The target is a bacterial beta-phosphoglucomutase: MFKAVIFDLDGVITDTAAFHFVAWKKLGEKLGIELTESFNEELKGVDRIESLRRILALRNQELDFSNEEKAVLATEKNDYYVTLIQQITPNDLLPGISDLLKDLKKNHIKVGLASASKNAPMILNQLGLTNAFDTIVDPATLSKGKPDPEIFVKACEQLLITPSEAIGIEDAYSGVQAINDANMLSVGVGDAETLSAADYVFSTTANLTFEELMHIWELKNYASNKKNSFTR

The starting binder is a nanobody, numbered sequentially along its chain: EVQLVESGGGLVQAGGSLRLSCAASGSISNSLIMRWYRQAPGKQRELVASIVSDDSTRYVDSVKGRFTISRDNAENTLYLQMNSLKPEDTAVYYCWDLRKSPLPPAYWGQGTQVTVSS

A model of the two together, with the target as the first chain:
Amino acid sequence: MFKAVIFDLDGVITDTAAFHFVAWKKLGEKLGIELTESFNEELKGVDRIESLRRILALRNQELDFSNEEKAVLATEKNDYYVTLIQQITPNDLLPGISDLLKDLKKNHIKVGLASASKNAPMILNQLGLTNAFDTIVDPATLSKGKPDPEIFVKACEQLLITPSEAIGIEDAYSGVQAINDANMLSVGVGDAETLSAADYVFSTTANLTFEELMHIWELKNYASNKKNSFTR
Amino acid sequence: EVQLVESGGGLVQAGGSLRLSCAASGSISNSLIMRWYRQAPGKQRELVASIVSDDSTRYVDSVKGRFTISRDNAENTLYLQMNSLKPEDTAVYYCWDLRKSPLPPAYWGQGTQVTVSS
């Protein structure tokens, strides 16, 4: 039996991608750079500074800004983003997530959050989930971002379990890679081709149930035949 | 809504000094990045110097060691101290101000002429 589930925030618990896009689009407007929805799709899972570098590259402006200037612009985007996410309510939970969290708690399964967002605690509070997670990884304590497994390994350390005893849930390619490299059972939510490296993929969170996680866990352990739980 | 007015330009001999000022009609404590640009006759406008809200500075290579950008938030004024001036520094110098949200795009000044005679 798995002992924990480690969730990503964006695209799993709630969808904040639209708020990120509005904030980046506003910054782009200030700089004379138009952002399209198709370009914004390329920014999913990309950290704030690299996202800014890619935005500046659209108009060959990468070298027009120093690292210090980029940091100030990234902070400006984040400050605006924070004002936007104050509009989040419990109605913004993705389908099925409330029931899944209740079932995990009922069955004594630990719940962790592995989000790159420093805003995760505020977002959880707006969703009515202030006390729903046994641990939340602080991204400021990490050396590397996804696809590096560090964030998922850290979540497991904080829960006093090994990654082989947990299920990781992600909606992004880089996140699935991070879970896999942590030697953790990976569940993707979204496009099955894009997330084909995951052990299992659901098309929507509506199908992401405790019963399905139990089934996936049993299939993975049956097929394994082995106790080997790490790559080091 | 914010007006920028440059002053301090003029005619100077090579090797001389000038100090440019850019007076803002609003508080520059809300500026993210302020810059001086210049445009020589028949050329494109180019970056000269930048100052960030934390007072970090940056200069184009051709002016490093000769020019100093600074600001005075109490006076809402951006400065450019220009030393060891060369004829190739001859240009119209423009002030530029990128402000915090929710403000509109960056503001430009009208420019001040600097002429360096050999």

All structures and outcomes below are computational predictions, not measurements.

The first trial mutates the binder with Ser50Trp, and binding is likely much worse. In CDR2 of the template, the best design so far, Ser50 hydrogen-bonds to the target's Glu69. The variant has no reliable binding pose, probably because a bulky indole cannot fit where the small hydroxyl sits.

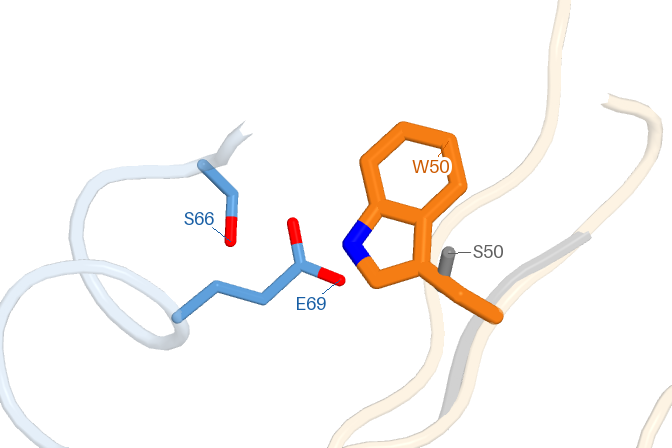
Ser50Trp overlaid on the template's pose near target Ser66 and Glu69, with the old side chain gray, the new one orange and target residues blue. In every panel, a dashed line is a polar contact in that particular model; the text follows the consensus of the predictions, so the two can differ.

With Val52Tyr and Ser53Thr applied, predicted binding is greatly reduced. In CDR2, Val52 rests against the target's Glu69 and Val72, while Ser53 only grazes Val72. The variant finds no convincing placement. Tyrosine may crowd the target helix, but the two effects cannot be separated.

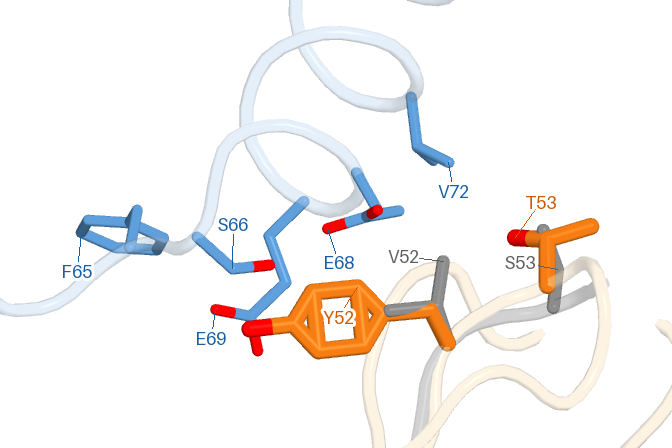
Val52Tyr and Ser53Thr overlaid on the template's pose near target Glu68, Glu69 and Val72.

Carrying Leu32Arg and Ser56Asn, the binder is expected to bind far less readily. Leu32 in CDR1 lies against the target's Val72 and Glu76, and Ser56 in CDR2 against Glu68. Arginine could in principle pair with a glutamate, but no dependable complex emerges, perhaps because leucine's compact nonpolar fit is lost.

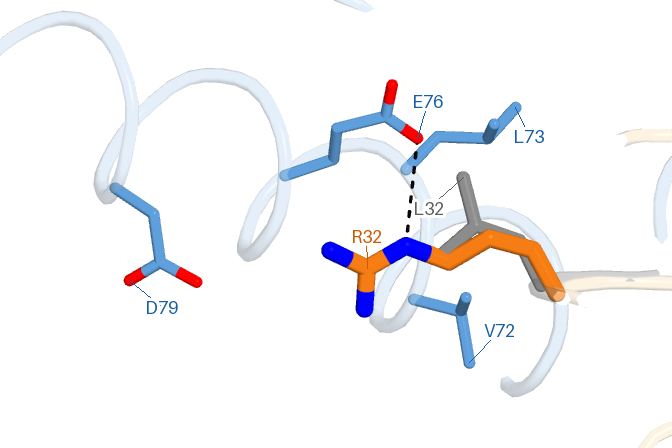
Leu32Arg near target Val72, Leu73, Glu76 and Asp79.

The Arg35Gly and Lys100Arg variant is predicted to bind much less tightly than the template. Arg35 in CDR1 forms a salt bridge with the target's Glu69 and a hydrogen bond to the Asp64 backbone. Glycine can make neither, which plausibly explains the uncertain pose better than the conservative exchange at CDR3's Lys100, which only brushes the target's Lys30 and Glu76.

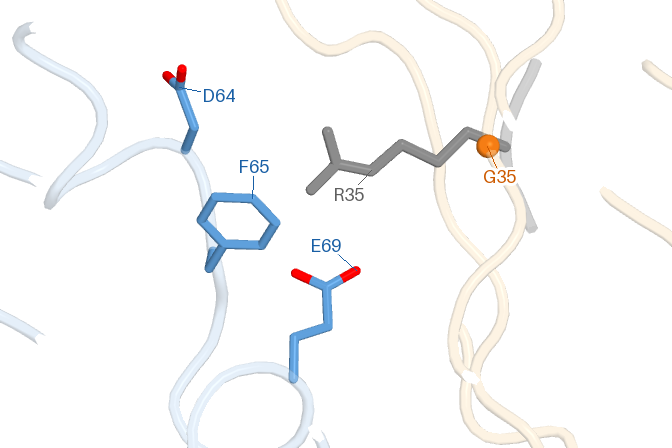
Arg35Gly near target Asp64, Phe65 and Glu69.

The next trial pairs Leu32Phe with Pro102Ala, and modelled binding is far weaker, with no settled pose. Phenylalanine stays nonpolar but may fit the target's Val72 and Glu76 less well than leucine. Pro102 hardly reaches the target's Lys26, although replacing it could loosen CDR3.

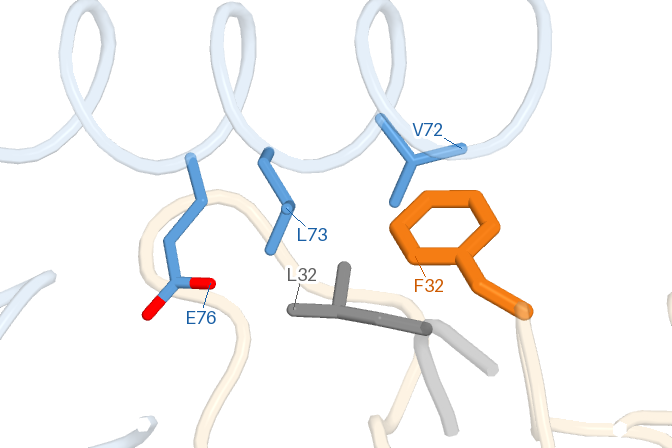
Leu32Phe near target Val72, Leu73 and Glu76.

For Ile33Tyr with Val52Leu, much worse binding is predicted. Ile33 in CDR1 nestles among the target's Phe65, Glu69 and Leu73, and Val52 also meets Glu69. Both replacements are larger and give up branching next to the backbone, so poor fit may be why the complex cannot be placed reliably.

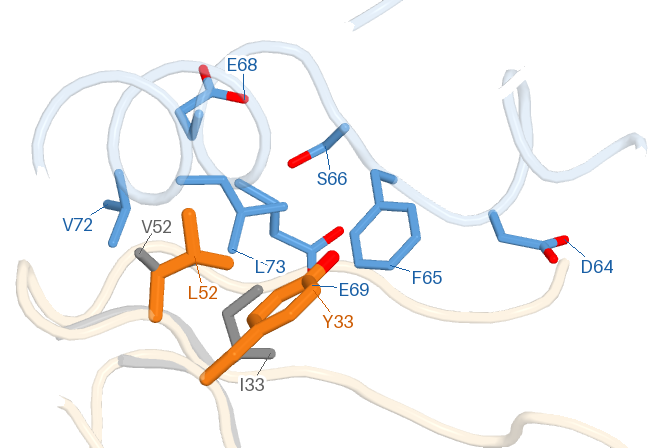
Ile33Tyr and Val52Leu overlaid on the template's pose near target Phe65, Glu69, Val72 and Leu73.

With Leu98Ala and Pro102Tyr in CDR3, expected binding falls sharply and the pose becomes uncertain. Leu98 leans on the target's Lys30, whose long hydrocarbon stem offers a surface that alanine may be too short to reach. Losing the proline could also contribute.

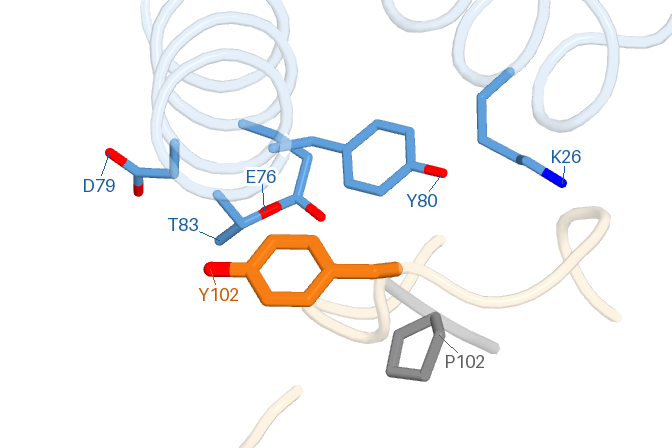
Pro102Tyr near target Lys26, Glu76, Asp79 and Tyr80.

Given Ile33Val alone, the binder is predicted to engage the target far less readily. Valine is only one carbon smaller, yet no trustworthy pose remains. The patch formed by the target's Phe65, Glu69 and Leu73 appears to need isoleucine's particular length and shape.

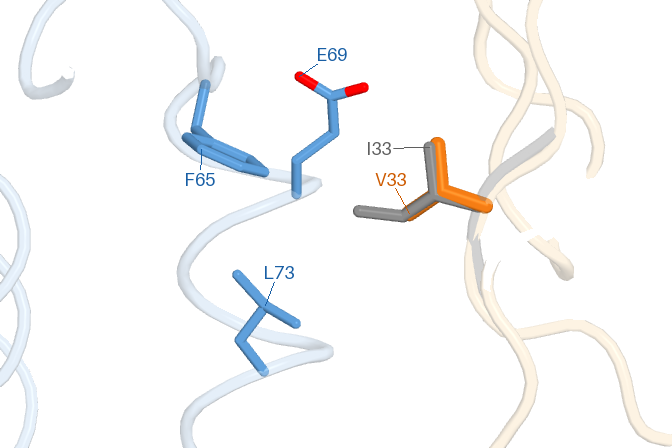
Ile33Val overlaid on the template's pose near target Phe65, Glu69 and Leu73.

The complex with the Arg35Gly and Ser101Gly variant is modelled as much weaker than the template's, with no clear arrangement. Ser101 in CDR3 hydrogen-bonds to the target's Glu76 through its backbone, which glycine retains. Suspicion therefore falls on losing Arg35's links to the target's Asp64 and Glu69.

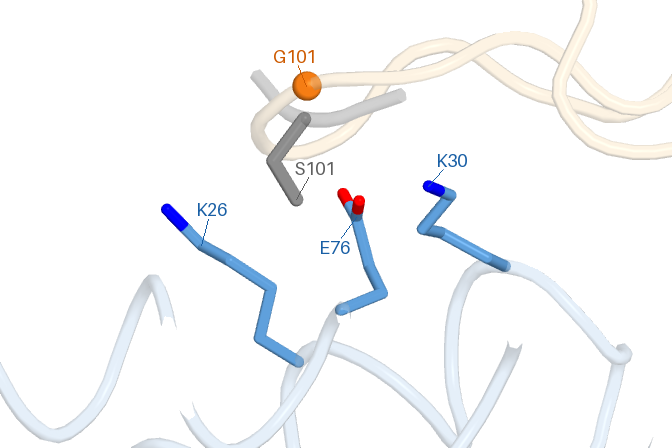
Ser101Gly near target Lys26, Lys30 and Glu76.

The Leu103Phe variant is predicted to bind more tightly than the template. Leu103 in CDR3 scarcely meets the target's Lys30, whereas phenylalanine contacts Lys26, Leu27, Lys30, Glu76 and Tyr80. Its broad ring seems to fill unused space between the target's helices. This variant becomes the template.

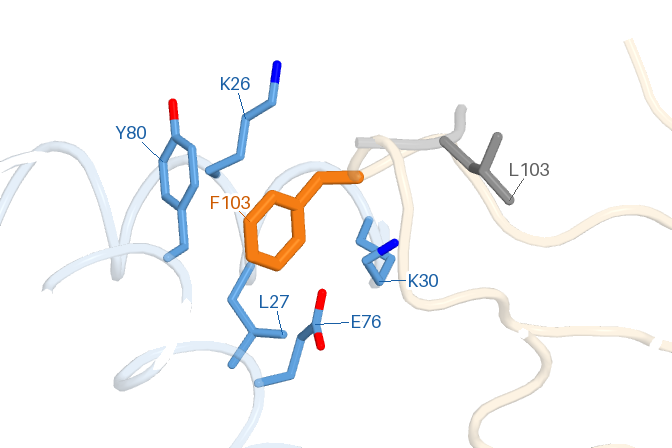
Leu103Phe near target Lys26, Leu27, Lys30, Glu76 and Tyr80.

For Ile33Ser with Arg58Leu, binding is likely much worse, and no credible pose is found. Serine removes most of the nonpolar bulk facing the target's Phe65 and Leu73. In CDR2, leucine cannot reproduce Arg58's salt bridge to the target's Glu69 or its hydrogen bond to the Asp64 backbone. Either loss might suffice.

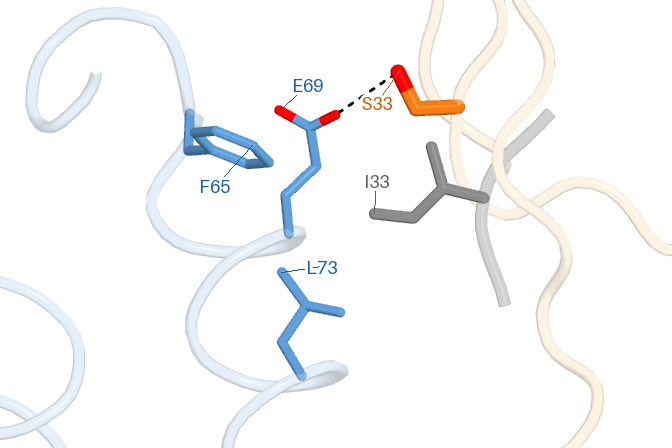
Ile33Ser near target Phe65, Glu69 and Leu73.

With Ile33Val and Leu98Tyr applied, predicted binding is greatly reduced and the placement is unresolved. Valine again shortens the side chain facing the target's Phe65 and Leu73. Since that was disruptive on its own, this trial says little about tyrosine beside the target's Lys30.

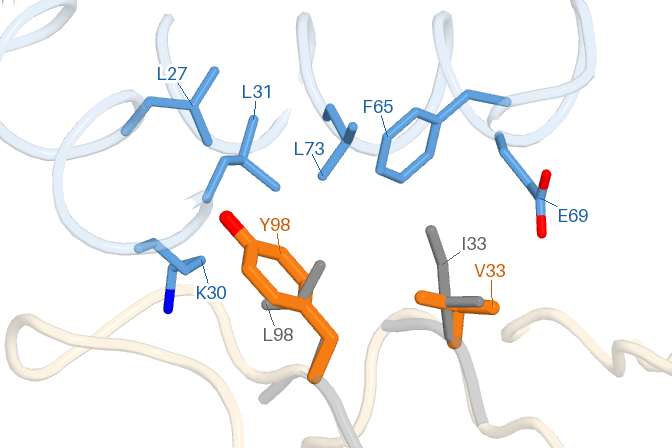
Leu98Tyr and Ile33Val overlaid on the template's pose near target Lys30, Leu31, Phe65 and Leu73.

Carrying Val52Ile and Pro104Glu, the binder is expected to bind more readily. Ile52 keeps contact with the target's Glu69 but loses Val72, and Glu104 in CDR3 preserves proline's backbone hydrogen bond to the target's Lys30. These contacts alone do not explain the gain, which may come from shifts elsewhere. The binder's Arg58 now touches target Ser66, Leu98 reaches target Leu31, and the Ser101 backbone bonds to target Lys30, while Phe103 leaves target Lys30 and Glu76. Both mutations enter the template.

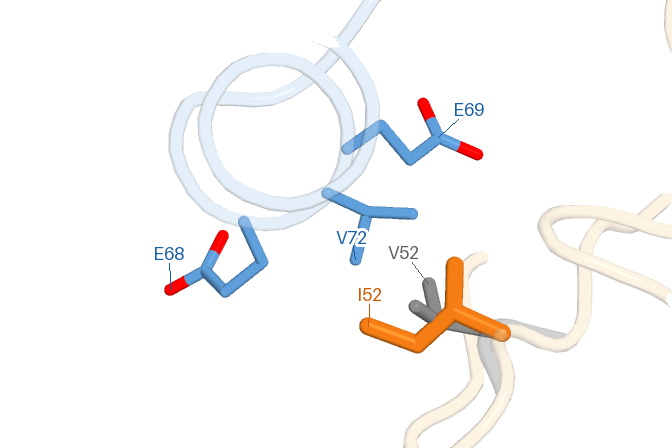
Val52Ile near target Glu68, Glu69 and Val72.

The Arg58Tyr complex is predicted to be less tight than the template's. Arginine bonds to the target's Asp64 backbone, rests on Ser66 and pairs with Glu69, while tyrosine merely skims Ser66. The position apparently calls for a long, positively charged hydrogen-bond donor.

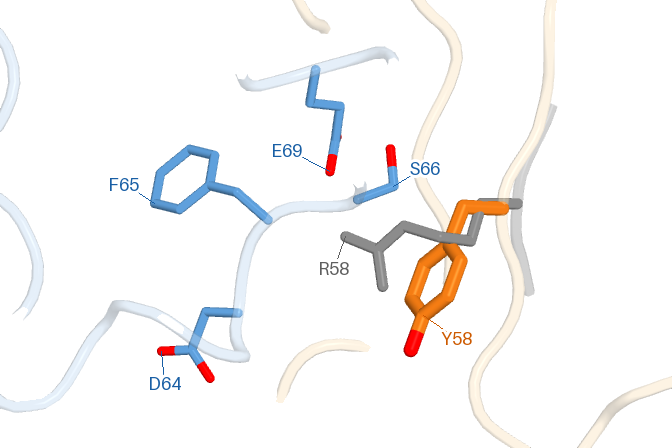
Arg58Tyr near target Asp64, Phe65, Ser66 and Glu69.

The variant with Ser101Gly and Ala106Ile is modelled as binding more tightly than the template. Gly101 keeps the backbone hydrogen bond to the target's Lys30 and adds one to Glu76. Ile106, also in CDR3, lies against the target's Lys30, which alanine hardly reached. The binder's Lys100 gains a salt bridge to target Glu76, Arg58 settles against target Glu69, and Leu98 trades target Leu31 for Leu73. Glycine's flexibility and isoleucine's bulk may both help seat the loop, and the pair is carried forward.

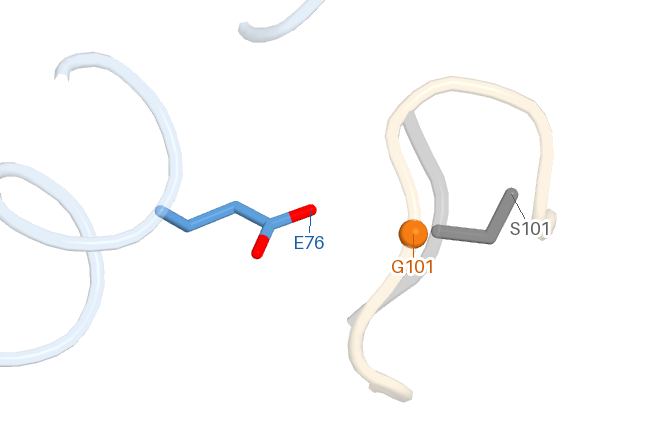
Ser101Gly near target Glu76.

For Arg58His with Pro102Tyr, worse binding is predicted. Histidine, shorter and mostly uncharged, holds none of arginine's contacts with the target's Asp64, Ser66 and Glu69. Proline at binder position 102 now lies against the target's Lys26 and Tyr80, and tyrosine retains only Tyr80. Both losses may contribute.

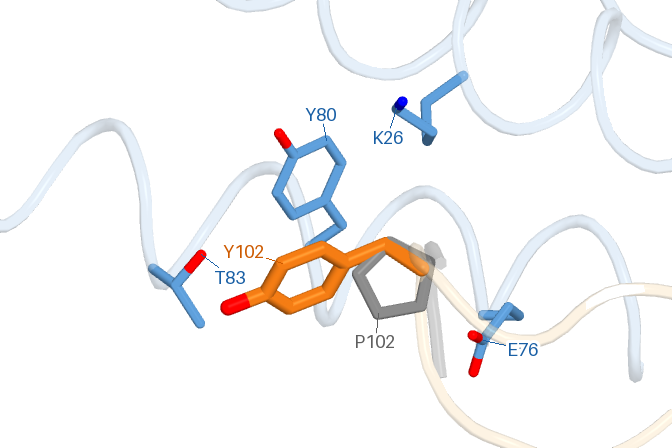
Pro102Tyr near target Lys26, Glu76, Tyr80 and Thr83.

With Ile52Lys and Pro102Trp applied, expected binding drops steeply, leaving no reliable pose. Ile52 sits against the target's Glu68 and Glu69, so lysine might seem complementary, but shape may matter more than charge here. Tryptophan could equally crowd the target's Lys26 and Tyr80.

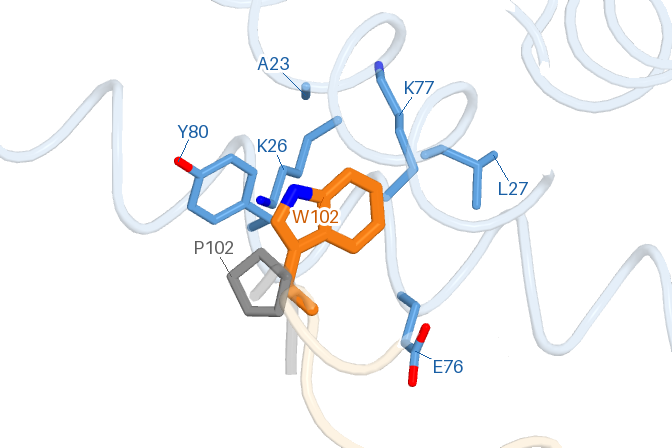
Pro102Trp near target Lys26, Leu27, Glu76 and Tyr80.

The best design carries Val52Ile, Ser101Gly, Leu103Phe, Pro104Glu and Ala106Ile. It is predicted to bind far better than the starting nanobody, with moderate confidence in the modelled interface.

Its sequence is: EVQLVESGGGLVQAGGSLRLSCAASGSISNSLIMRWYRQAPGKQRELVASIISDDSTRYVDSVKGRFTISRDNAENTLYLQMNSLKPEDTAVYYCWDLRKGPFEPIYWGQGTQVTVSS

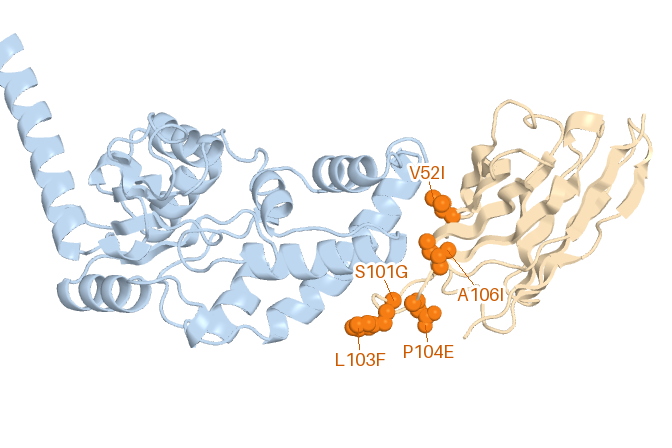
The final complex, with the target pale blue, the binder pale orange and the mutated side chains as orange spheres.

The predictions favor a binder that surrounds the target's Glu69 with polar partners: a small hydroxyl at position 50, and arginines at 35 and 58 that also reach the target's Asp64 backbone. Alongside these, they favor isoleucine at 33 against target Phe65 and Leu73, leucine at 32 against target Val72 and Glu76, and a beta-branched nonpolar residue at 52.

In CDR3, they favor phenylalanine at 103, the only gain traced to a single mutation, although it ends up contacting just the target's Lys26. The best design also covers target Lys30 with Leu98 and Ile106, bonds to it through the backbones of Arg99 and Gly101, pairs Lys100 with target Glu76 and Asp79, and rests Pro102 on target Lys26 and Tyr80.

The clearest changes to avoid are a bulky residue at binder position 50, a shorter one at 33 and the loss of arginine at 58. Replacing Leu32, Arg35, Leu98 or Pro102 also looks unfavorable, though that evidence comes only from paired mutations.